Side-chain changes in a minibinder against a Roadblock/LC7 protein

The target was a Roadblock/LC7 domain-containing protein from Rhodanobacteraceae.

Target sequence: MNTIADKDYAAEAAVCQRHVDSLVATHTGIRGAVIATTDGFEIAAHVDSSVSVAKLAAMVSSLSALSEAVSRESKIGSSRDLMIDAESGRLLLVDASTGARKRVLAVLCDNRETLGQALWAVRSCREAILRELEGH

Starting binder sequence: DDDEDDEAIAALLEQIRRQINGAIRLARRYADDPDDPDVQEAIAIHLATVAILSRLAIRHWRRRNR

Predicted structure:
Amino acid sequence: MNTIADKDYAAEAAVCQRHVDSLVATHTGIRGAVIATTDGFEIAAHVDSSVSVAKLAAMVSSLSALSEAVSRESKIGSSRDLMIDAESGRLLLVDASTGARKRVLAVLCDNRETLGQALWAVRSCREAILRELEGH
Amino acid sequence: DDDEDDEAIAALLEQIRRQINGAIRLARRYADDPDDPDVQEAIAIHLATVAILSRLAIRHWRRRNR
């Protein structure tokens, strides 16, 4: 029997899943996306079937924690976004938190997306998710 | 200076708590499949992150007490 808290998480997952599916489907250069809590709990994922979502969510959680630590040690405040720019693409991590519910949206892009296109798409997805979750 | 180190330690301990929670949730969620190497690695990533953050916290603790 699901509790009220379990029902709330199911609704959150459904909203997040719809938006990450749409992000990947509507942007040529976006290869995959995951949204997870900052402690590594998967909320939604759209990735190739060969990818372990549990491992990916743990990596995203670790990157978020280490980015926060680096930012504070460097005295530039709390970390917001992280970009890994690599030979064949980019990985973007953007904060998707609402209040105490800490989340990260991680998006894998290839080089067909310019940086500006990728940032706009990911931030638009984030805003749409947050608006739907906070609106009701 | 002592206040800065105390704040850094507190922030690092909160990050450590989140990583430990991640490892615990994976262990509970996948208790019926303990030999899955991807789950094992996910848990290991959380624990390795705890180790790194702990060393940073210890550095602040040592600096505070010099």

All structures and binding effects described here came from computation, and none was measured.

The first candidate made p.Gln19Tyr + p.Tyr30Met in helix 1 of the starting binder, the initial reference. Gln19 had hydrogen-bonded to target Ser61, including its backbone, while Tyr30 grazed target Ala54. The binder bearing these changes was predicted to underperform the reference by far. It could not be placed reliably on the target, perhaps because tyrosine could not reproduce the amide's hydrogen bonds.

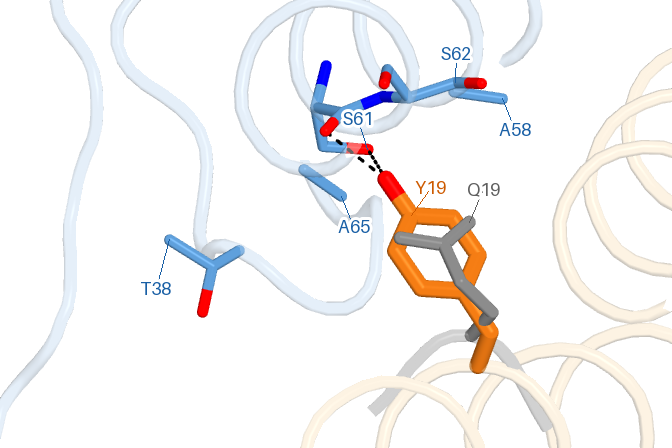
The change p.Gln19Tyr near target Ser61 and Ser62, with the old side chain gray, the new one orange and target residues blue. Each close-up shows one of several predicted models, with close polar atoms joined by dashes; the description keeps to bonds found in a majority of the models.

In helix 2, p.Ala42Pro + p.Leu53Glu replaced residues that lightly touched the target, Ala42 at Ala54, Lys55 and Ala58, and Leu53 at Ala65, Leu66 and Ala69. Carrying both, the candidate was modelled as a weaker binder than the reference. Its placement was uncertain. Proline may have distorted the helix, and glutamate may have suited the nonpolar patch poorly.

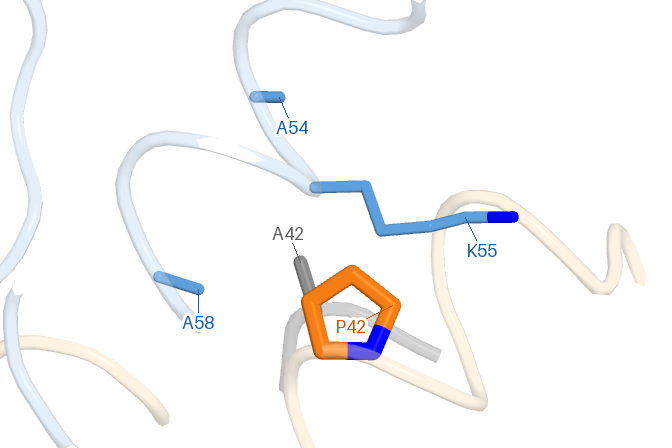
The change p.Ala42Pro beside target Ala54, Lys55 and Ala58.

Before p.Arg18Tyr + p.Gly22Asn, Arg18 lay against target Asp39 and Lys102, and Gly22 brushed that same aspartate. The variant was predicted to bind far less avidly than the reference. No dependable arrangement emerged, and either the ring or the added bulk at position 22 might have crowded the target's loop.

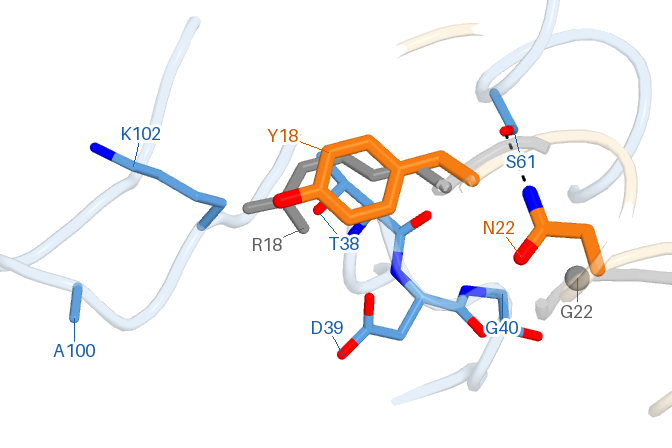
The changes p.Arg18Tyr + p.Gly22Asn near target Thr38, Asp39 and Lys102.

Next, p.Gln19Thr + p.Arg25His altered the partner of target Ser61 and an arginine that formed a salt bridge with target Asp39 and rested on Phe41. This binder was predicted to fall far short of the reference, with no clear binding mode. Both replacements were shorter and plausibly failed to reach their partners.

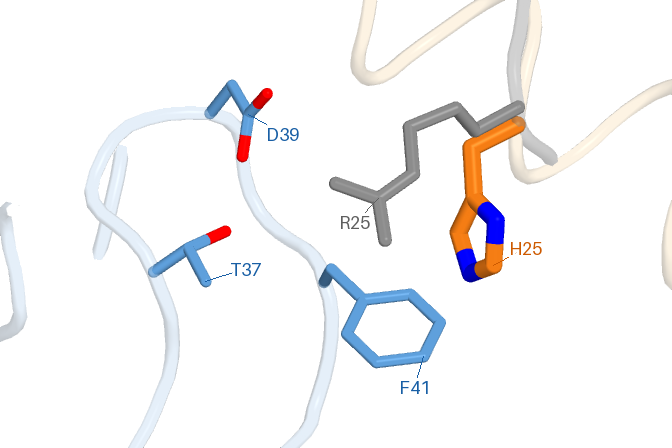
The change p.Arg25His near target Asp39 and Phe41.

With p.Gln15Met + p.Asp38Glu + p.Leu53Phe, both helices changed. Gln15 had contacted target Glu68, Asp38 had touched target Ser52 and paired with Lys55, and Leu53 had skimmed the patch around target Leu66. The candidate was computed to be a much weaker binder than the reference. Its position was unresolved, leaving the cause unclear.

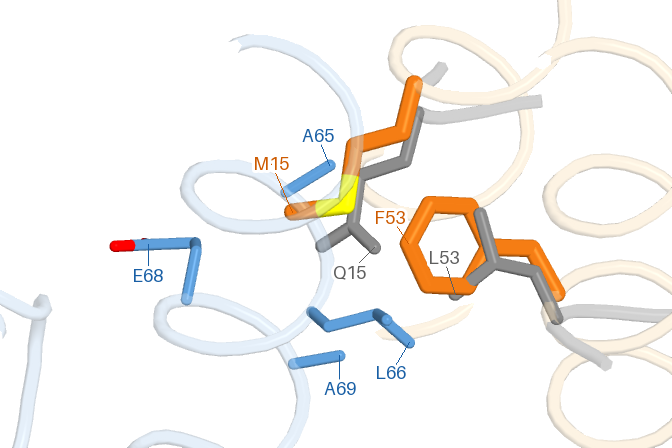
The changes p.Leu53Phe + p.Gln15Met near target Ala65, Leu66, Glu68 and Ala69.

In p.Arg29Trp + p.Ala42Val, the arginine had no lasting target contact, and the alanine sat close to target Ala54, Lys55 and Ala58. The variant was expected to bind less avidly than the reference. It did not dock convincingly, possibly because position 42 had little room beyond a methyl group.

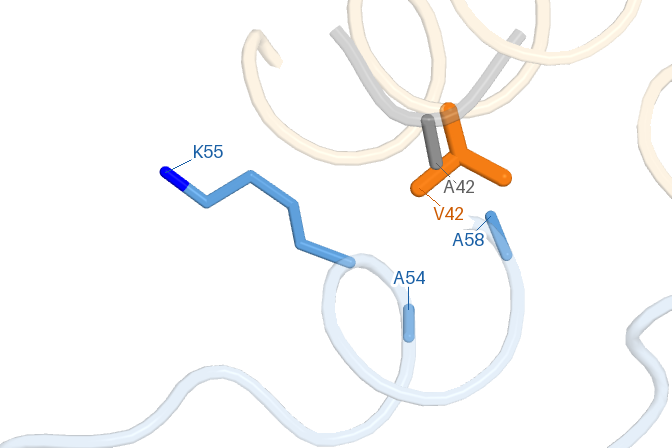
The change p.Ala42Val beside target Ala54, Lys55 and Ala58.

The pair p.Ala11Asn + p.Tyr30Arg replaced an alanine resting on target Arg72 and the tyrosine grazing target Ala54. The binder bearing them outperformed the reference in the predictions and took its place. Asn11 still met target Arg72, and Arg30 made no steady contact. Neighboring Arg29 gained a salt bridge with target Glu42, so the benefit may have been indirect.

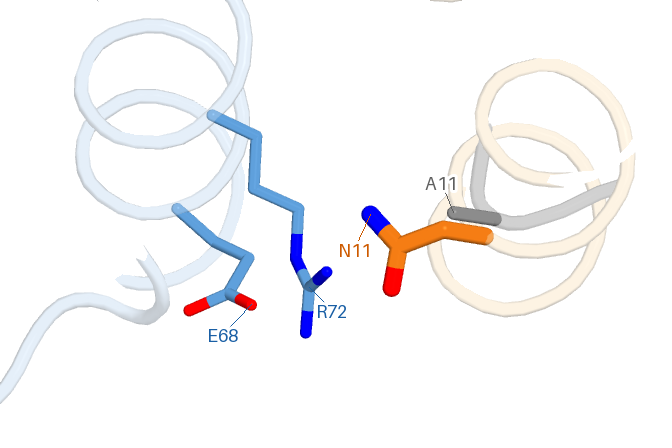
The change p.Ala11Asn near target Glu68 and Arg72.

Then p.Gln19Phe + p.Asp38Asn + p.Ala42Lys changed the residues facing target Ser61, Lys55 and Ala58, respectively. Carrying these, the candidate was modelled as a far weaker binder than the reference, and it lacked a trustworthy placement. Phenylalanine's side chain could not hydrogen-bond to the serine, while removing an acid and adding a base near target Lys55 may have compounded the loss.

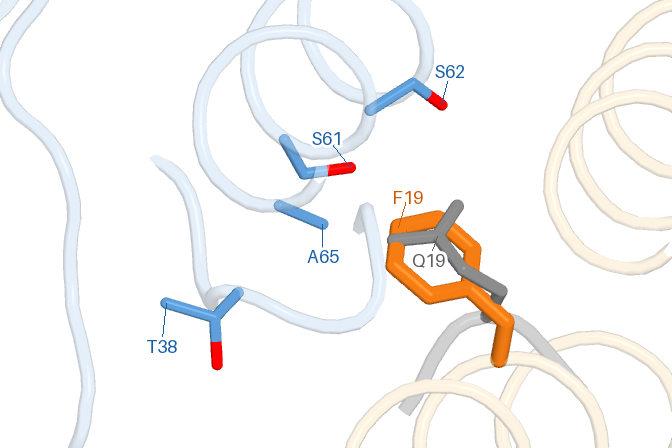
The change p.Gln19Phe near target Ser61 and Ser62.

When p.Arg25Lys + p.Leu26Ala was tried, the reference's Arg25 rested on target Phe41, and Leu26 only brushed target Ala54. The variant was predicted to bind less avidly than the reference. Lys25 kept the Phe41 contact, but Ala26 no longer held one. Either the missing leucine or the loss of arginine's flat guanidinium group could have mattered.

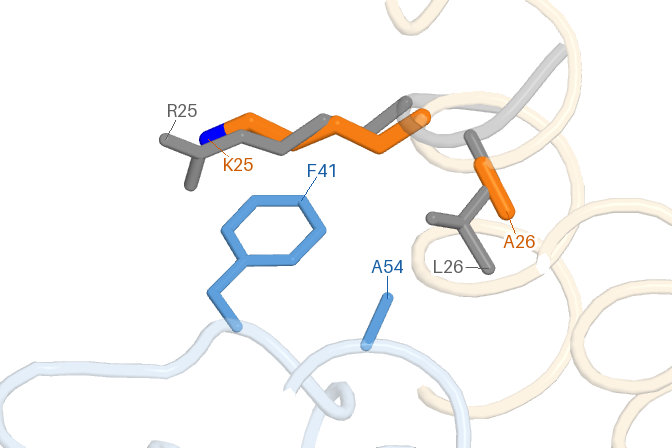
The changes p.Arg25Lys + p.Leu26Ala near target Phe41 and Ala54.

The changes p.Gln19Leu + p.Arg25Leu put leucines where the binder had hydrogen-bonded to target Ser61 and leaned on target Phe41. This binder was computed to underperform the reference by a wide margin, with no credible docking. Leucine approximates glutamine's size, which suggested that polarity mattered at position 19, although the arginine was lost too.

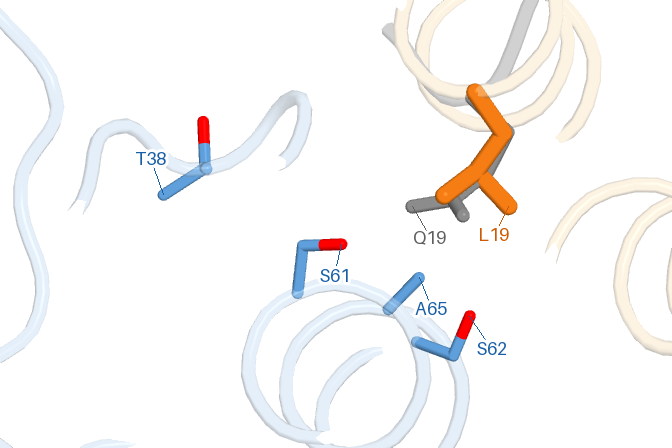
The change p.Gln19Leu near target Ser61 and Ser62.

Ahead of p.Gln15Leu + p.Arg18Asp, the reference's Gln15 touched target Ala65, and Arg18 lay against target Asp39 and Lys102. Carrying the pair, the candidate was predicted to be a much stronger binder and became the reference. Leu15 covered target Ala65, Glu68 and Ala69, while Asp18 hydrogen-bonded to target Thr38 and touched Asp39. Binder Arg25 regained its salt bridge with target Asp39 and bonded to its backbone, and binder Leu53 settled onto target Leu66. Better nonpolar packing and a short hydrogen-bond acceptor may both have contributed.

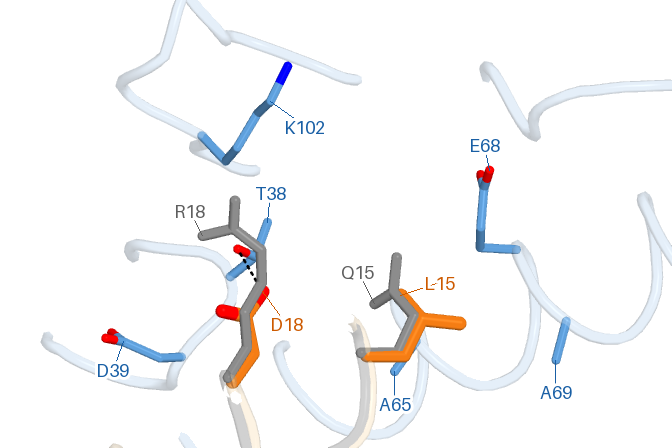
The changes p.Arg18Asp + p.Gln15Leu near target Thr38, Asp39, Ala65, Glu68 and Ala69.

For p.Leu12Pro + p.Ile45Leu, the old leucine had grazed target Ala69 and Glu73, and the isoleucine had packed against target Ala58 and Met59. The variant was expected to bind much less avidly than the reference. Leu45 kept those contacts and added target Ser62, whereas Pro12 had no stable partner. Binder Arg63 gained a salt bridge to target Glu73, but binder Glu4 lost its bridge to target Lys75. Proline disturbing helix 1 was a plausible cause.

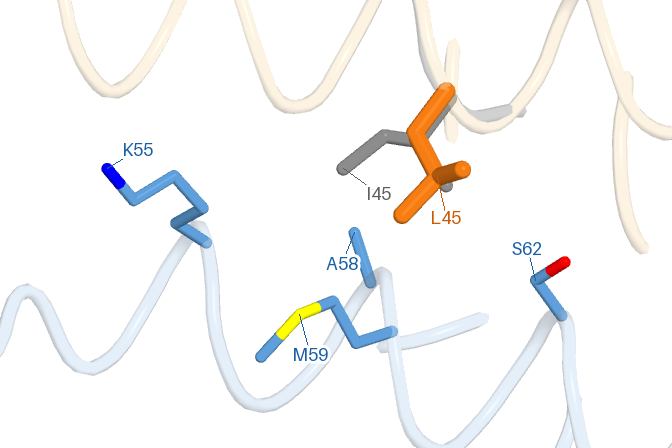
The change p.Ile45Leu near target Ala58, Met59 and Ser62.

In helix 2, p.Val39Leu + p.Glu41Asp + p.Val50Ile replaced two valines without steady target contacts and a glutamate lying against target Lys55. The binder bearing all three was predicted to outperform the reference and succeeded it. Asp41 formed a salt bridge with target Lys55, Leu39 just reached target Ala54, and Ile50 stayed clear. Binder Asp18 also packed against target Thr38, close to the like-charged Asp39. The shorter acid may have paired better with the lysine, though its effect was not isolated.

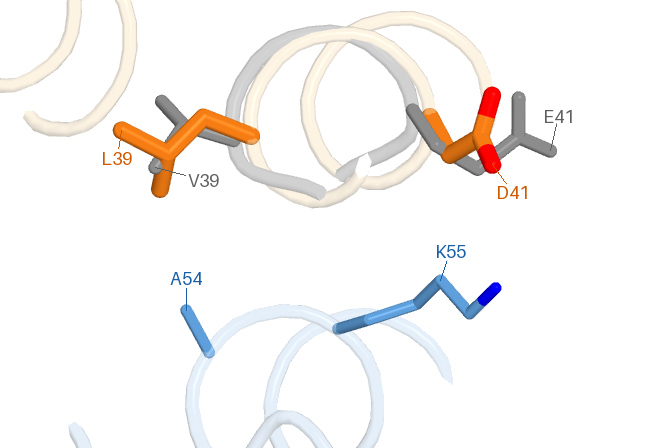
The changes p.Glu41Asp + p.Val39Leu near target Ala54 and Lys55.

The pair p.Ile24Ala + p.Asp35Gly changed a helix 1 residue and a loop residue, neither in regular contact with the target. Carrying them, the candidate was computed to be about as good a binder as the reference, which was retained. The new residues also stayed off the target, a likely reason for the tolerance.

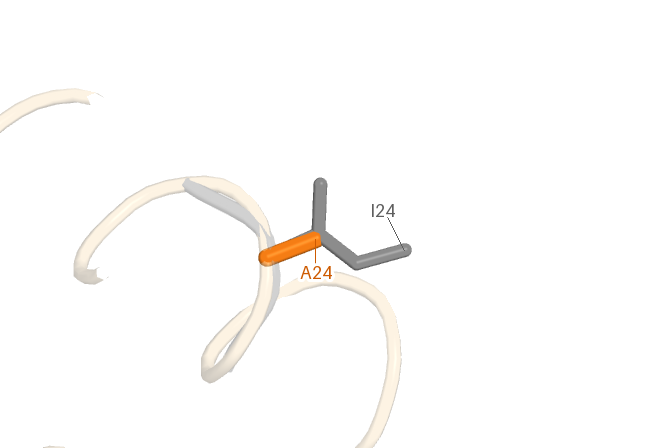
The change p.Ile24Ala, with no target residue close enough to draw.

With p.Asp18Asn + p.Arg25Leu, the changes fell on the aspartate bonded to target Thr38 and the arginine engaging target Asp39 and Phe41. The variant was expected to bind far less avidly than the reference. Asn18 merely touched target Asp39, and Leu25 kept only Phe41. The lost hydrogen bonds and salt bridge apparently outweighed any relief of repulsion between the aspartates.

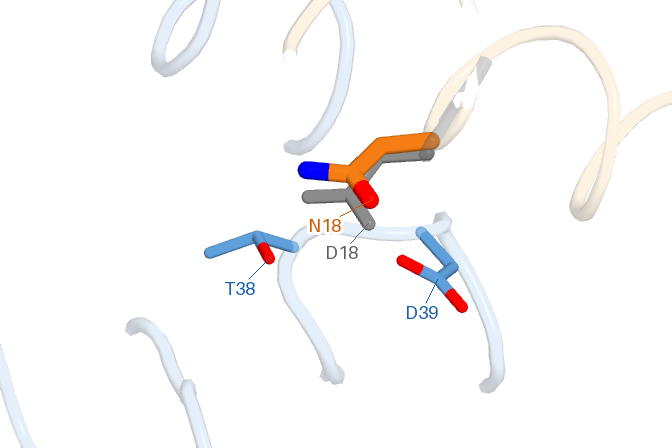
The change p.Asp18Asn near target Thr38 and Asp39.

The changes p.Asp18Tyr + p.Arg25Tyr put aromatic rings in place of the same two polar links to target Thr38 and Asp39. This binder was predicted to trail the reference badly. Tyr18 lay against target Thr38 and Asp39, and Tyr25 against Phe41, but the polar bonds vanished. Packing alone seemed insufficient at this loop.

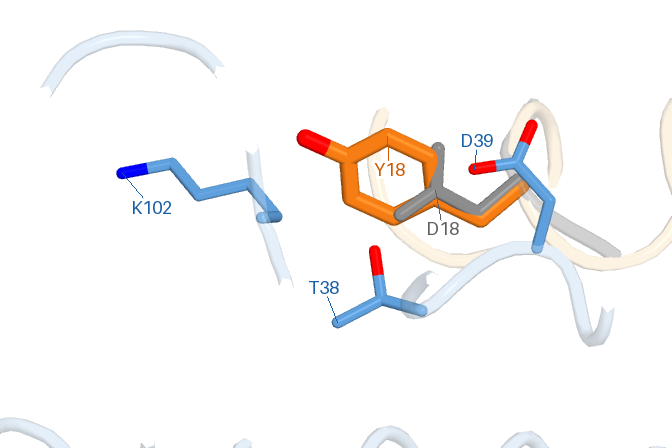
The change p.Asp18Tyr near target Thr38, Asp39 and Lys102.

The best design overall carried p.Ala11Asn + p.Gln15Leu + p.Arg18Asp + p.Tyr30Arg + p.Val39Leu + p.Glu41Asp + p.Val50Ile. It was predicted to bind far better than the starting binder, with a confidently modelled interface.

Final binder sequence: DDDEDDEAIANLLELIRDQINGAIRLARRRADDPDDPDLQDAIAIHLATIAILSRLAIRHWRRRNR

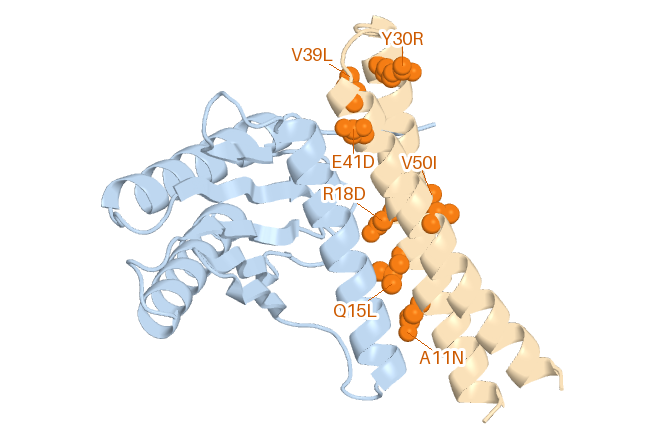
The final complex, with the target pale blue, the binder pale orange and side chains differing from the start shown as orange spheres.

The predictions favored a nonpolar center against the target's helical face, with binder Leu15 on Ala65 and Ala69, Ile45 on Ala58 and Met59, and Ile52 and Leu53 on Leu66. Within that face, binder Gln19 and Thr49 supplied hydrogen bonds to target Ser61 and Ser62. At the target's loop, the preferred binder residues were Asp18, a short acceptor for Thr38, and Arg25, a long cation for Asp39 and Phe41. Around the rim, binder Glu4, Arg29 and Asp41 met opposite charges on target Lys75, Glu42 and Lys55, and binder His60 bonded to target Glu73.

The predictions disfavored candidates that replaced Gln19 or Arg25, enlarged Ala42, put a ring at position 18 or introduced proline into a helix. Because changes always came in groups, these preferences remained inferences about individual positions.